Designing a minibinder against a GNAT domain protein

An exposed strand edge poses a mixed chemical problem: its backbone offers hydrogen bonds, while the side chains around it range from small and nonpolar to long and charged. Here a 73-residue minibinder meets such a site on an acetyltransferase (GNAT) domain-containing protein from Alphaproteobacteria. All structures and binding effects are computed rather than measured, and may be mistaken.

Target sequence: MAEYPLVTGHAAWVALATPPPGIAFAREEGRLDPAEYTALVRASGLVRPVDDAARMAAMVAGSNLIVTARDATGRLLGAARSFTDFAYGCYLSDLCVDPAGQGQGIGRALIAETKRILGPGCMLLLLSAPDPMTWYPKLGMERVANGFIIRRDG

Starting binder: SDERRIIMNAPSDDVEFYIQILKFFIKREDNPKMLAALKEALEAVENGEMPSQIVVTSDGKGELFYGEDYLKQ

This is the structural model for those sequences.
Amino acid sequence: MAEYPLVTGHAAWVALATPPPGIAFAREEGRLDPAEYTALVRASGLVRPVDDAARMAAMVAGSNLIVTARDATGRLLGAARSFTDFAYGCYLSDLCVDPAGQGQGIGRALIAETKRILGPGCMLLLLSAPDPMTWYPKLGMERVANGFIIRRDG
Amino acid sequence: SDERRIIMNAPSDDVEFYIQILKFFIKREDNPKMLAALKEALEAVENGEMPSQIVVTSDGKGELFYGEDYLKQ
């Protein structure tokens, strides 16, 4: 039973921070085209305001850590878009994988790469969409019960 | 922390993966040190190197790794 508790070693997450074969990871905050990002989000099925170009651009511009997954042709197959101080906390707002890239472990590896970049002293936090609620615990992420939210309108 | 890196993992023996993705990043990279490292990596692959992973960082390092641990059985 104790074998399931929090994956407590930063090194364990670092070991998972490797792109699947045929995939490149890169940091692209400050250099990612919002239209390209919007297309990925739409294709992934993640619910975001994809028809509001100004809002999508603001989301991309306002995020200071974006890790991308690209295939050989440079096609954007996945992204993890986060906000962090690189010292204590990080909120992973969007985890997106194009259906063409699903089933290869891109999403798990993007989470791990994000955690590797953050370092051992910086927590990685996210809010799950309903469908993947059981997926994150299987990766070794702890479900927390002490979150509180003021919901956005719209 | 602020240091960018690009990590590229090829399928087994697929040098074309590296040629394509390195050219993609070369075309878009504006940091001179990183660009030089990407070009050096491309040259190495074009000259017959077959690494299992290439890592290029914004400080201008380009590292080619030859590993057996993650290659398919």
């Amino acid at each position: 039973m104790a074998e399931y508790p929090l994956v407590t070693g930063h090194a364990a997450w670092v070991a998972l921070a490797t792109p699947p074969p045929g995939i490149a990871f890169a940091r692209e905050e400050g250099r990612l085209d919002p239209a390209e990002y919007t297309a990925l989000v739409r294709a992934s099925g993640l619910v975001r305001p994809v028809d509001d170009a100004a809002r999508m651009a603001a989301m991309v511009a306002g995020s200071n850590l974006i890790v991308t997954a690209r295939d050989a042709t440079g096609r954007l197959l996945g992204a993890a878009r986060s906000f962090t101080d690189f010292a204590y906390g990080c909120y992973l707002s969007d985890l997106c994988v194009d259906p063409a890239g699903q089933g290869q472990g891109i999403g798990r590896a993007l989470i791990a790469e994000t955690k590797r970049i953050l370092g051992p002293g910086c927590m990685l936090l996210l809010l799950s969409a309903p469908d993947p609620m059981t997926w994150y615990p299987k990766l070794g992420m702890e479900r927390v019960a002490n979150g509180f939210i003021i919901r956005r309108d719209g | 922390s602020d240091e960018r890196r690009i990590i590229m993992n090829a399928p087994s023996d697929d040098v074309e993966f590296y040629i394509q993705i390195l050219k993609f990043f070369i075309k878009r990279e504006d940091n001179p040190k990183m660009l030089a490292a990407l070009k050096e990596a491309l040259e190495a692959v074009e000259n017959g190197e077959m690494p299992s992973q290439i890592v290029v960082t914004s400080d201008g390092k380009g590292e080619l790794f030859y590993g057996e641990d993650y290659l398919k059985q």

Each mutant carries substitutions in the parent sequence, meaning the best binder so far, and replaces it only if the modelled interface improves.

What does I6L do, given that binder Ile6 only grazes target Phe25 and Ala26? The modelled interface deteriorates sharply, and no reliable pose emerges. Such light contacts do not explain this, though a beta-branched side chain may help keep the binder's first strand extended.

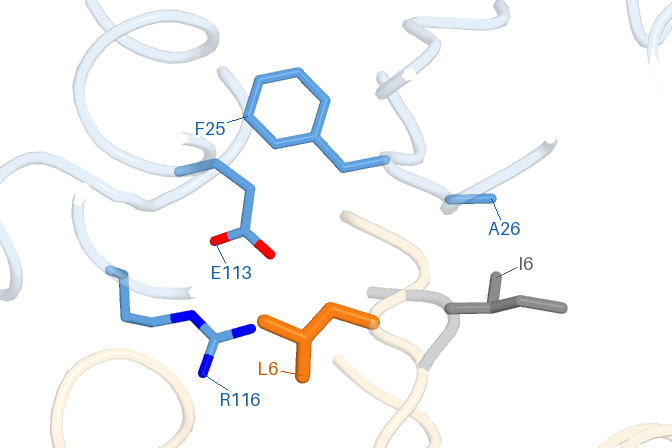
I6L near target Phe25 and Ala26, with the old side chain gray, the new one orange and target residues blue. The close-ups each come from a single predicted structure, whose polar contacts are dashed; the text follows the consensus of the predictions, so the two can differ.

How do I7N, N9V and A10S fare together? Binder Ile7 pairs with the backbone of target Phe25, Asn9 hydrogen-bonds to target Pro19, Gly22 and Ile23, and Ala10 brushes target Pro21 and Gly22. The modelled interface deteriorates severely. No convincing placement remains, perhaps because two backbone-pairing positions change character at once.

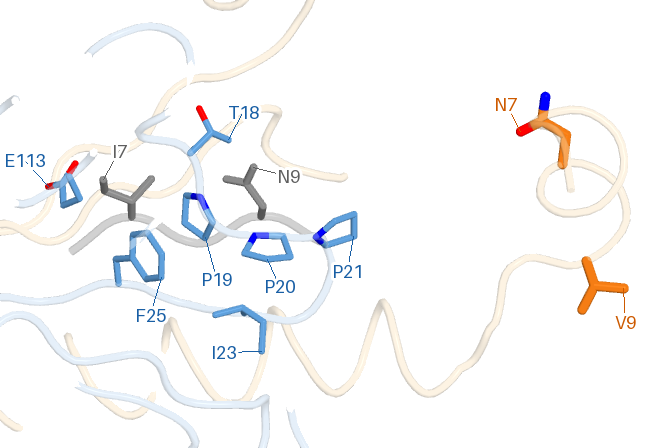
N9V and I7N near target Pro19, Ile23 and Phe25.

What follows from Q20K, where Gln20 in the binder's helix rests on target Ala72? The modelled interface improves, and Lys20 joins the parent sequence. Lysine rests on the same alanine, while binder Arg4 stops packing against target Arg31, so the contacts leave the gain unexplained.

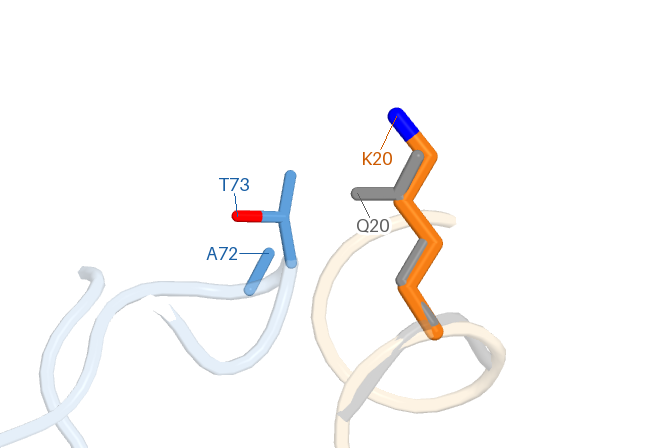
Q20K beside target Ala72 and Thr73.

What about I7V, F17Y and R28N? Binder Ile7 lies against target Pro19 and Phe25, Phe17 covers target Gly22, Ile23 and Ala72, and Arg28 forms a salt bridge with target Glu28. Here the modelled interface deteriorates. Tyr17 trades packing on Ile23 for a hydrogen bond, Val7 loses packing on Phe25, and Asn28 gives up the bridge. Any of these could contribute.

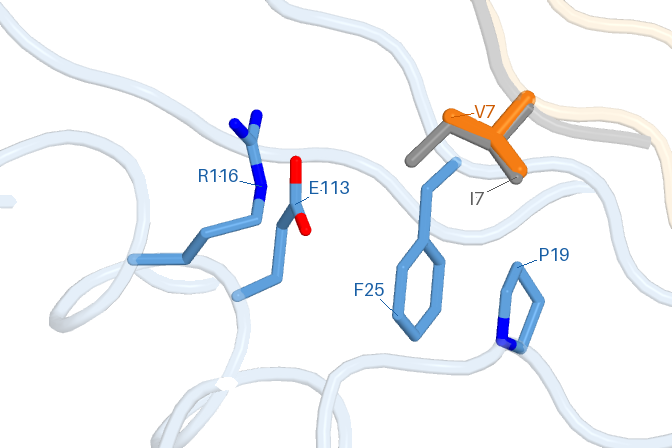
I7V near target Pro19 and Phe25.

What if I7V comes with A10R and F24K, where binder Phe24 lies against target Arg70 and Gly74? The modelled interface deteriorates greatly. Val7 again loses packing on target Phe25, Arg10 hardly engages, and Lys24 meets target Thr73 instead. A positive charge may suit the surroundings of Arg70 less than a flat ring does.

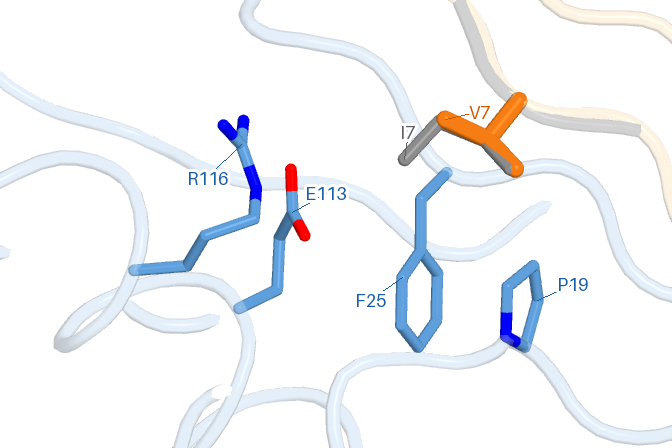
I7V with target Pro19, Phe25, Glu113 and Arg116.

What does N9A do alone, removing the binder amide that hydrogen-bonds to the backbone of target Pro19? A steep deterioration of the modelled interface follows. The pose shifts, and Ala9 also loses the backbone bonds to target Gly22 and Ile23, suggesting that asparagine secures this end of the strand in this parent sequence.

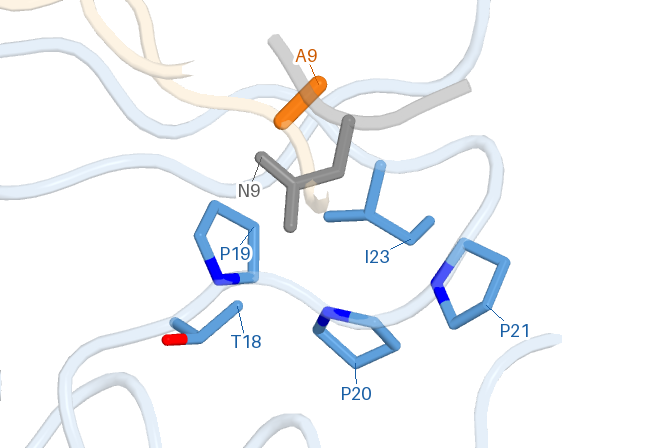
N9A near target Pro19, Pro21 and Ile23.

Does E16A matter, when binder Glu16 has no lasting contact with the target? The modelled interface is essentially unchanged, and the parent sequence keeps Glu16. Alanine makes no lasting contact either, as expected of a helix position outside the interface.

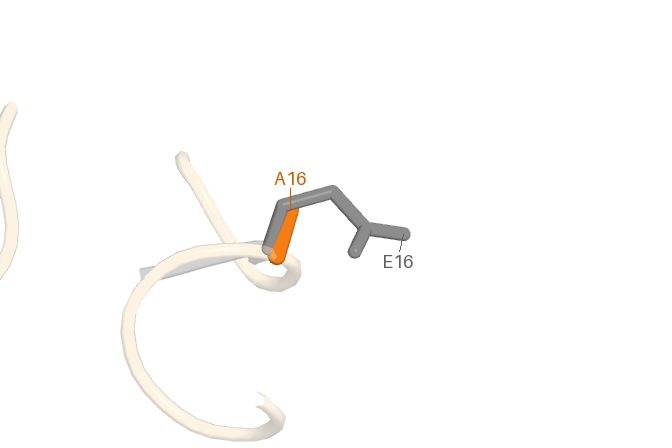
E16A, with no target residue near enough to show.

How do the loop substitutions E3I, S12P and S58E fare? Of the old residues, only Glu3 engages the target, through a backbone hydrogen bond to Arg27. The modelled interface improves, and all three are carried forward. None touches the target steadily, but binder Asp2 gains a salt bridge to target Arg116 and contact with target Ile117. The benefit may be indirect and cannot be assigned to one substitution.

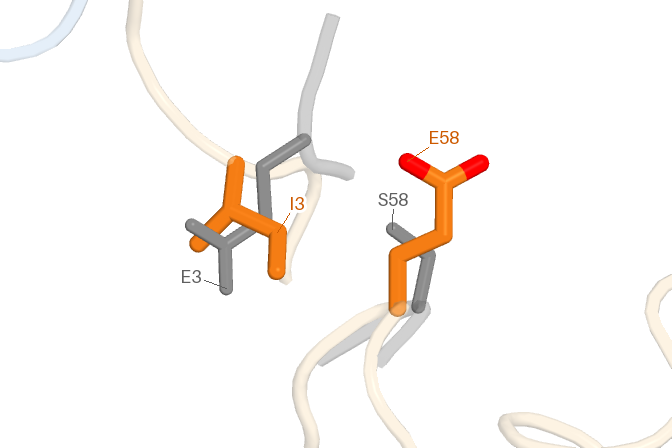
E3I and S58E, with no target residue near enough to show.

What comes of I21V, which shortens a binder helix residue seated on target Ala24 and Ala72? The modelled interface deteriorates. Valine still touches Ala72 but loses the backbone bond to it and no longer reaches Ala24. Such small target side chains probably need isoleucine's extra carbon to close the gap.

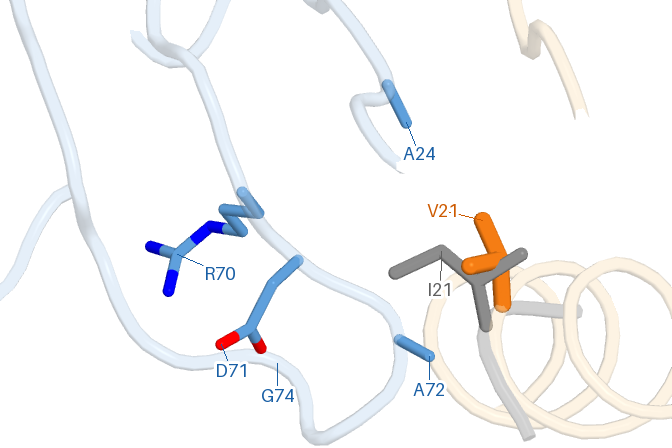
I21V near target Ala24 and Ala72.

What happens with S1D, R5Y and F17Y? Binder Ser1 has no steady partner, Arg5 bridges to target Glu113 while lying against the like-charged Arg116, and Phe17 covers target Gly22, Ile23 and Ala72. The modelled interface deteriorates markedly. In a shifted pose, Tyr5 meets target Ala26 and Arg31, Asp1 skims Arg116, and Tyr17 loses Ile23. That loss, or the broken salt bridges of binder positions 2 and 5, may contribute.

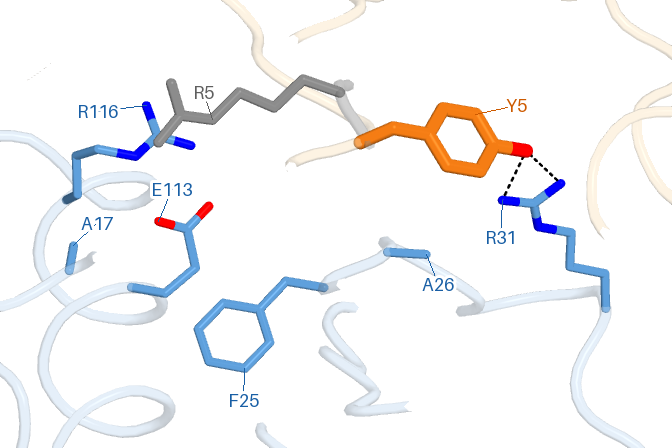
R5Y near target Ala26, Arg31, Glu113 and Arg116.

And if R5Y comes with N9A and G62A? Binder Arg5 and Asn9 start with the contacts already described, while Gly62, in the third strand, has no steady ones. The modelled interface improves, and all three enter the parent sequence. Tyr5 rests on target Ala26 and hydrogen-bonds to target Arg31, and Ala9 keeps a backbone bond to target Gly22. The strand slips in register, so that binder Arg4 pairs with target Arg27 and binder Ile6 with target Phe25. This may make Asn9 dispensable. Both R5Y and N9A appeared in poorer mutants, so context seems decisive, and Ala62 may also play a part.

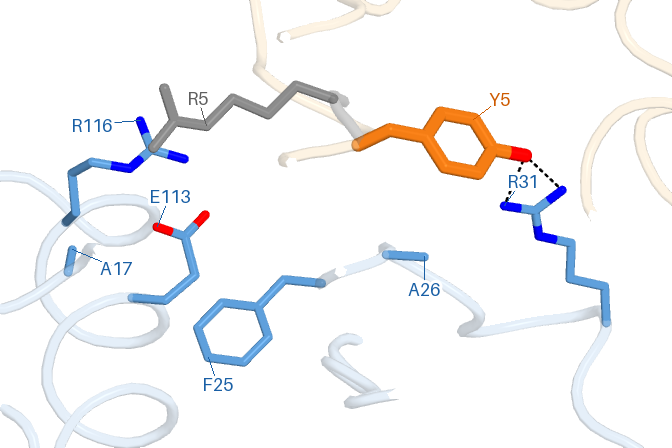
R5Y with target Phe25, Ala26, Arg31 and Arg116.

What does Y5A do to the binder position touching target Ala26 and Arg31? The modelled interface deteriorates sharply. Alanine only skims target Arg27 and Arg31, the pose moves, and binder Arg4 loses its backbone pairing with Arg27. Tyrosine's ring and hydroxyl probably help fix the strand in place.

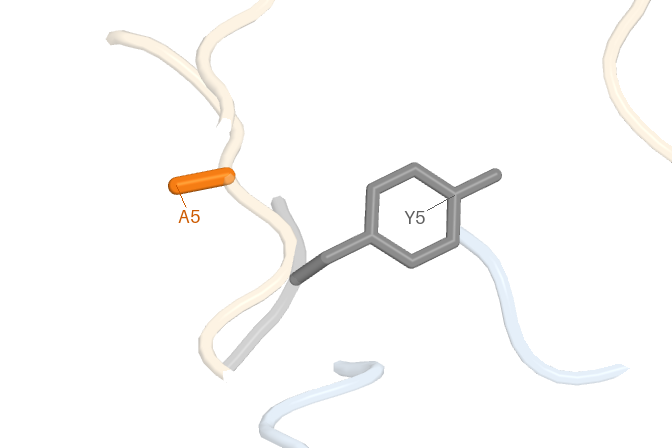
Close-up of Y5A in the binder.

How do R4W, I21H and F25Y fare? Binder Arg4 pairs with target Arg27 and bridges to target Glu29, while binder Ile21 and Phe25 together cover target Ala24, Ala26, Arg70 and Ala72. The modelled interface deteriorates drastically, leaving no dependable pose. Polar groups over the alanines and removal of the bridging charge are both plausible causes.

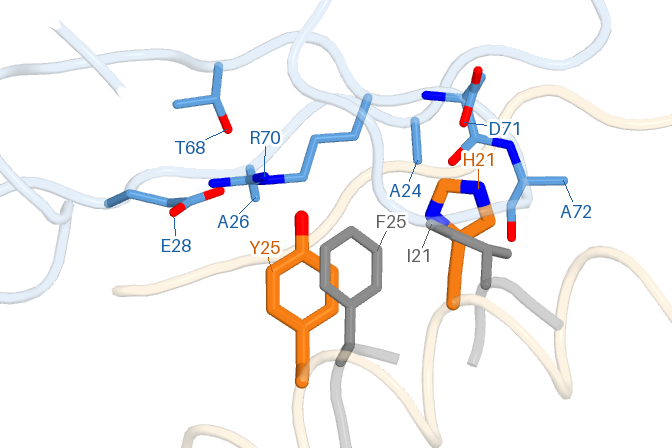
I21H and F25Y near target Ala24, Ala26, Arg70 and Ala72.

What about A10K, F24H and E29Q? Binder Ala10 grazes target Gly22, Phe24 covers target Arg70 and Gly74, and the binder's Glu29 bridges to target Arg31. The modelled interface deteriorates heavily. With no trustworthy pose, the cause is uncertain, although neutral glutamine cannot keep that salt bridge.

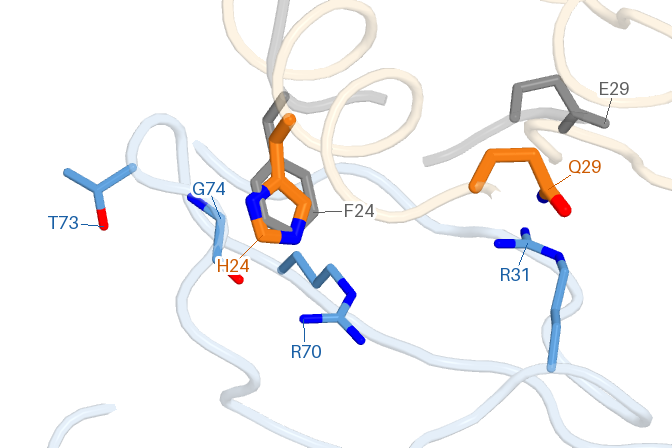
F24H and E29Q near target Arg31, Arg70 and Gly74.

What follows from I7W, A9Q and A10N, where binder Ile7 now touches target Ala24 and both binder alanines lie by target Gly22? The modelled interface deteriorates greatly. Trp7 and Gln9 reach target Pro19, Asn10 stays marginal, and binder Tyr5 loses its bond to target Arg31. Trp7 pairs with target Phe25, suggesting that the larger residues pull the strand toward its earlier register.

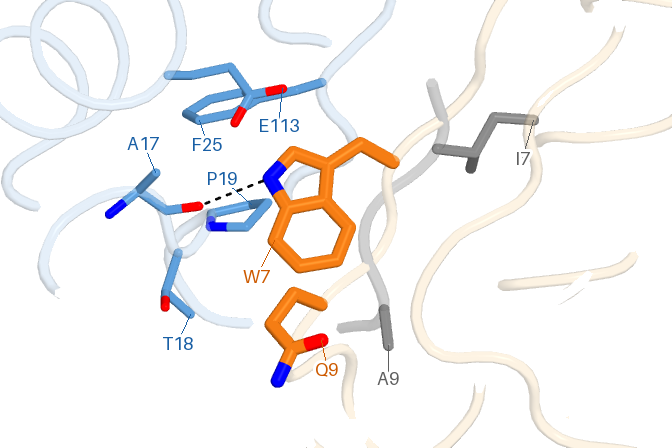
I7W and A9Q near target Pro19, Phe25 and Glu113.

What do R4P, I6F and A9P do at positions whose backbones pair with target Arg27, Phe25 and Gly22, respectively? Severe deterioration of the modelled interface results. The pose shifts, and all three retain only glancing contacts. Proline lacks a backbone amide hydrogen and likely disrupts pairing, though phenylalanine's bulk may contribute.

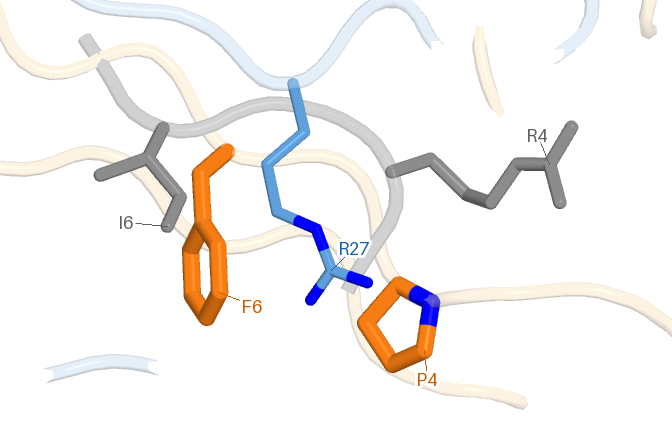
I6F and R4P near target Arg27.

How do A10M, F24H and E29D fare, replacing binder residues beside target Gly22, Arg70 and Arg31, respectively? The modelled interface deteriorates steeply. Met10 gains contact with target Thr18 and Pro21, and His24 keeps the old ring's partners, but Asp29 loses the bridge to Arg31, probably because it is shorter. Binder Arg4 also loses its bridge to target Glu29.

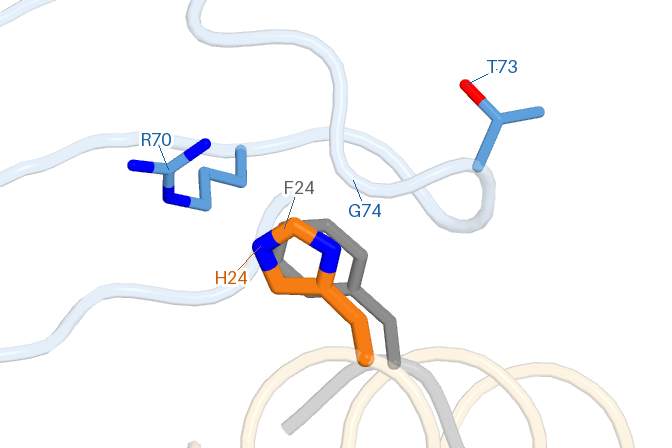
F24H beside target Arg70, Thr73 and Gly74.

What happens with D2S, Y5W and E29F? Binder Asp2 brushes target Arg27, Tyr5 contacts target Ala26 and Arg31, and binder Glu29 bridges to that same Arg31. The modelled interface deteriorates by a wide margin. In a shifted pose, Ser2 has no steady partner, Trp5 turns to Arg27, and Phe29 merely leans on Arg31. Depriving Arg31 of both polar partners is a likely cost.

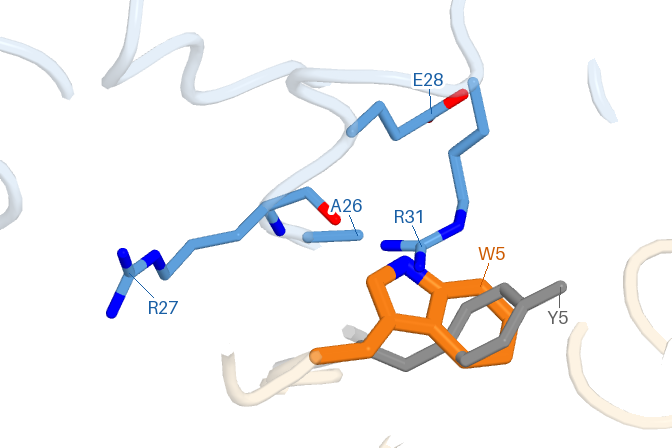
Y5W near target Ala26, Arg27 and Arg31.

The best design overall carries E3I, R5Y, N9A, S12P, Q20K, S58E and G62A. Its modelled interface is confidently placed and improves greatly on the starting one.

Final binder: SDIRYIIMAAPPDDVEFYIKILKFFIKREDNPKMLAALKEALEAVENGEMPSQIVVTEDGKAELFYGEDYLKQ

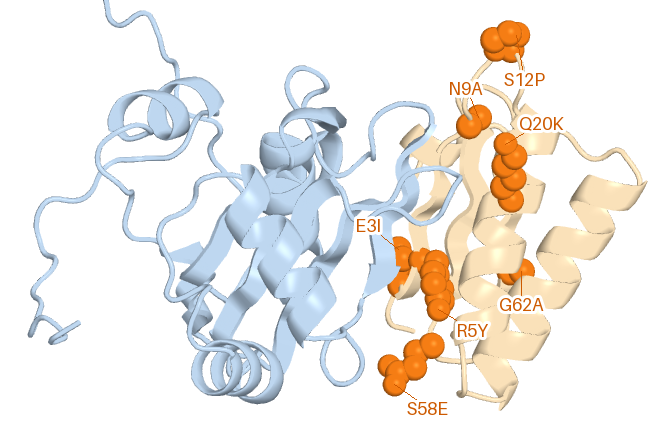
The final complex, with the target pale blue, the binder pale orange and side chains that differ from the start as orange spheres.

The predictions favor a binder strand that pairs with the target backbone from Gly22 to Arg27, using binder Arg4, Ile6, Met8 and Ala9. In this register, position 5 suits tyrosine, which both covers target Ala26 and hydrogen-bonds to target Arg31. On the binder helix, they favor nonpolar Phe17, Ile21, Phe24 and Phe25 over the target's alanines, glycines and Arg70. Long charged side chains complete the interface, with binder Arg4, Arg28 and Glu29 bridging to target Glu29, Glu28 and Arg31, respectively.

Single substitutions argue against shrinking binder Tyr5 or Ile21 and, in the earlier register, against Leu6 or Ala9. Less directly, combined substitutions suggest avoiding proline at pairing positions, added bulk around positions 7 to 10, polar replacements for the helix phenylalanines, and a shorter or neutral residue at binder position 29.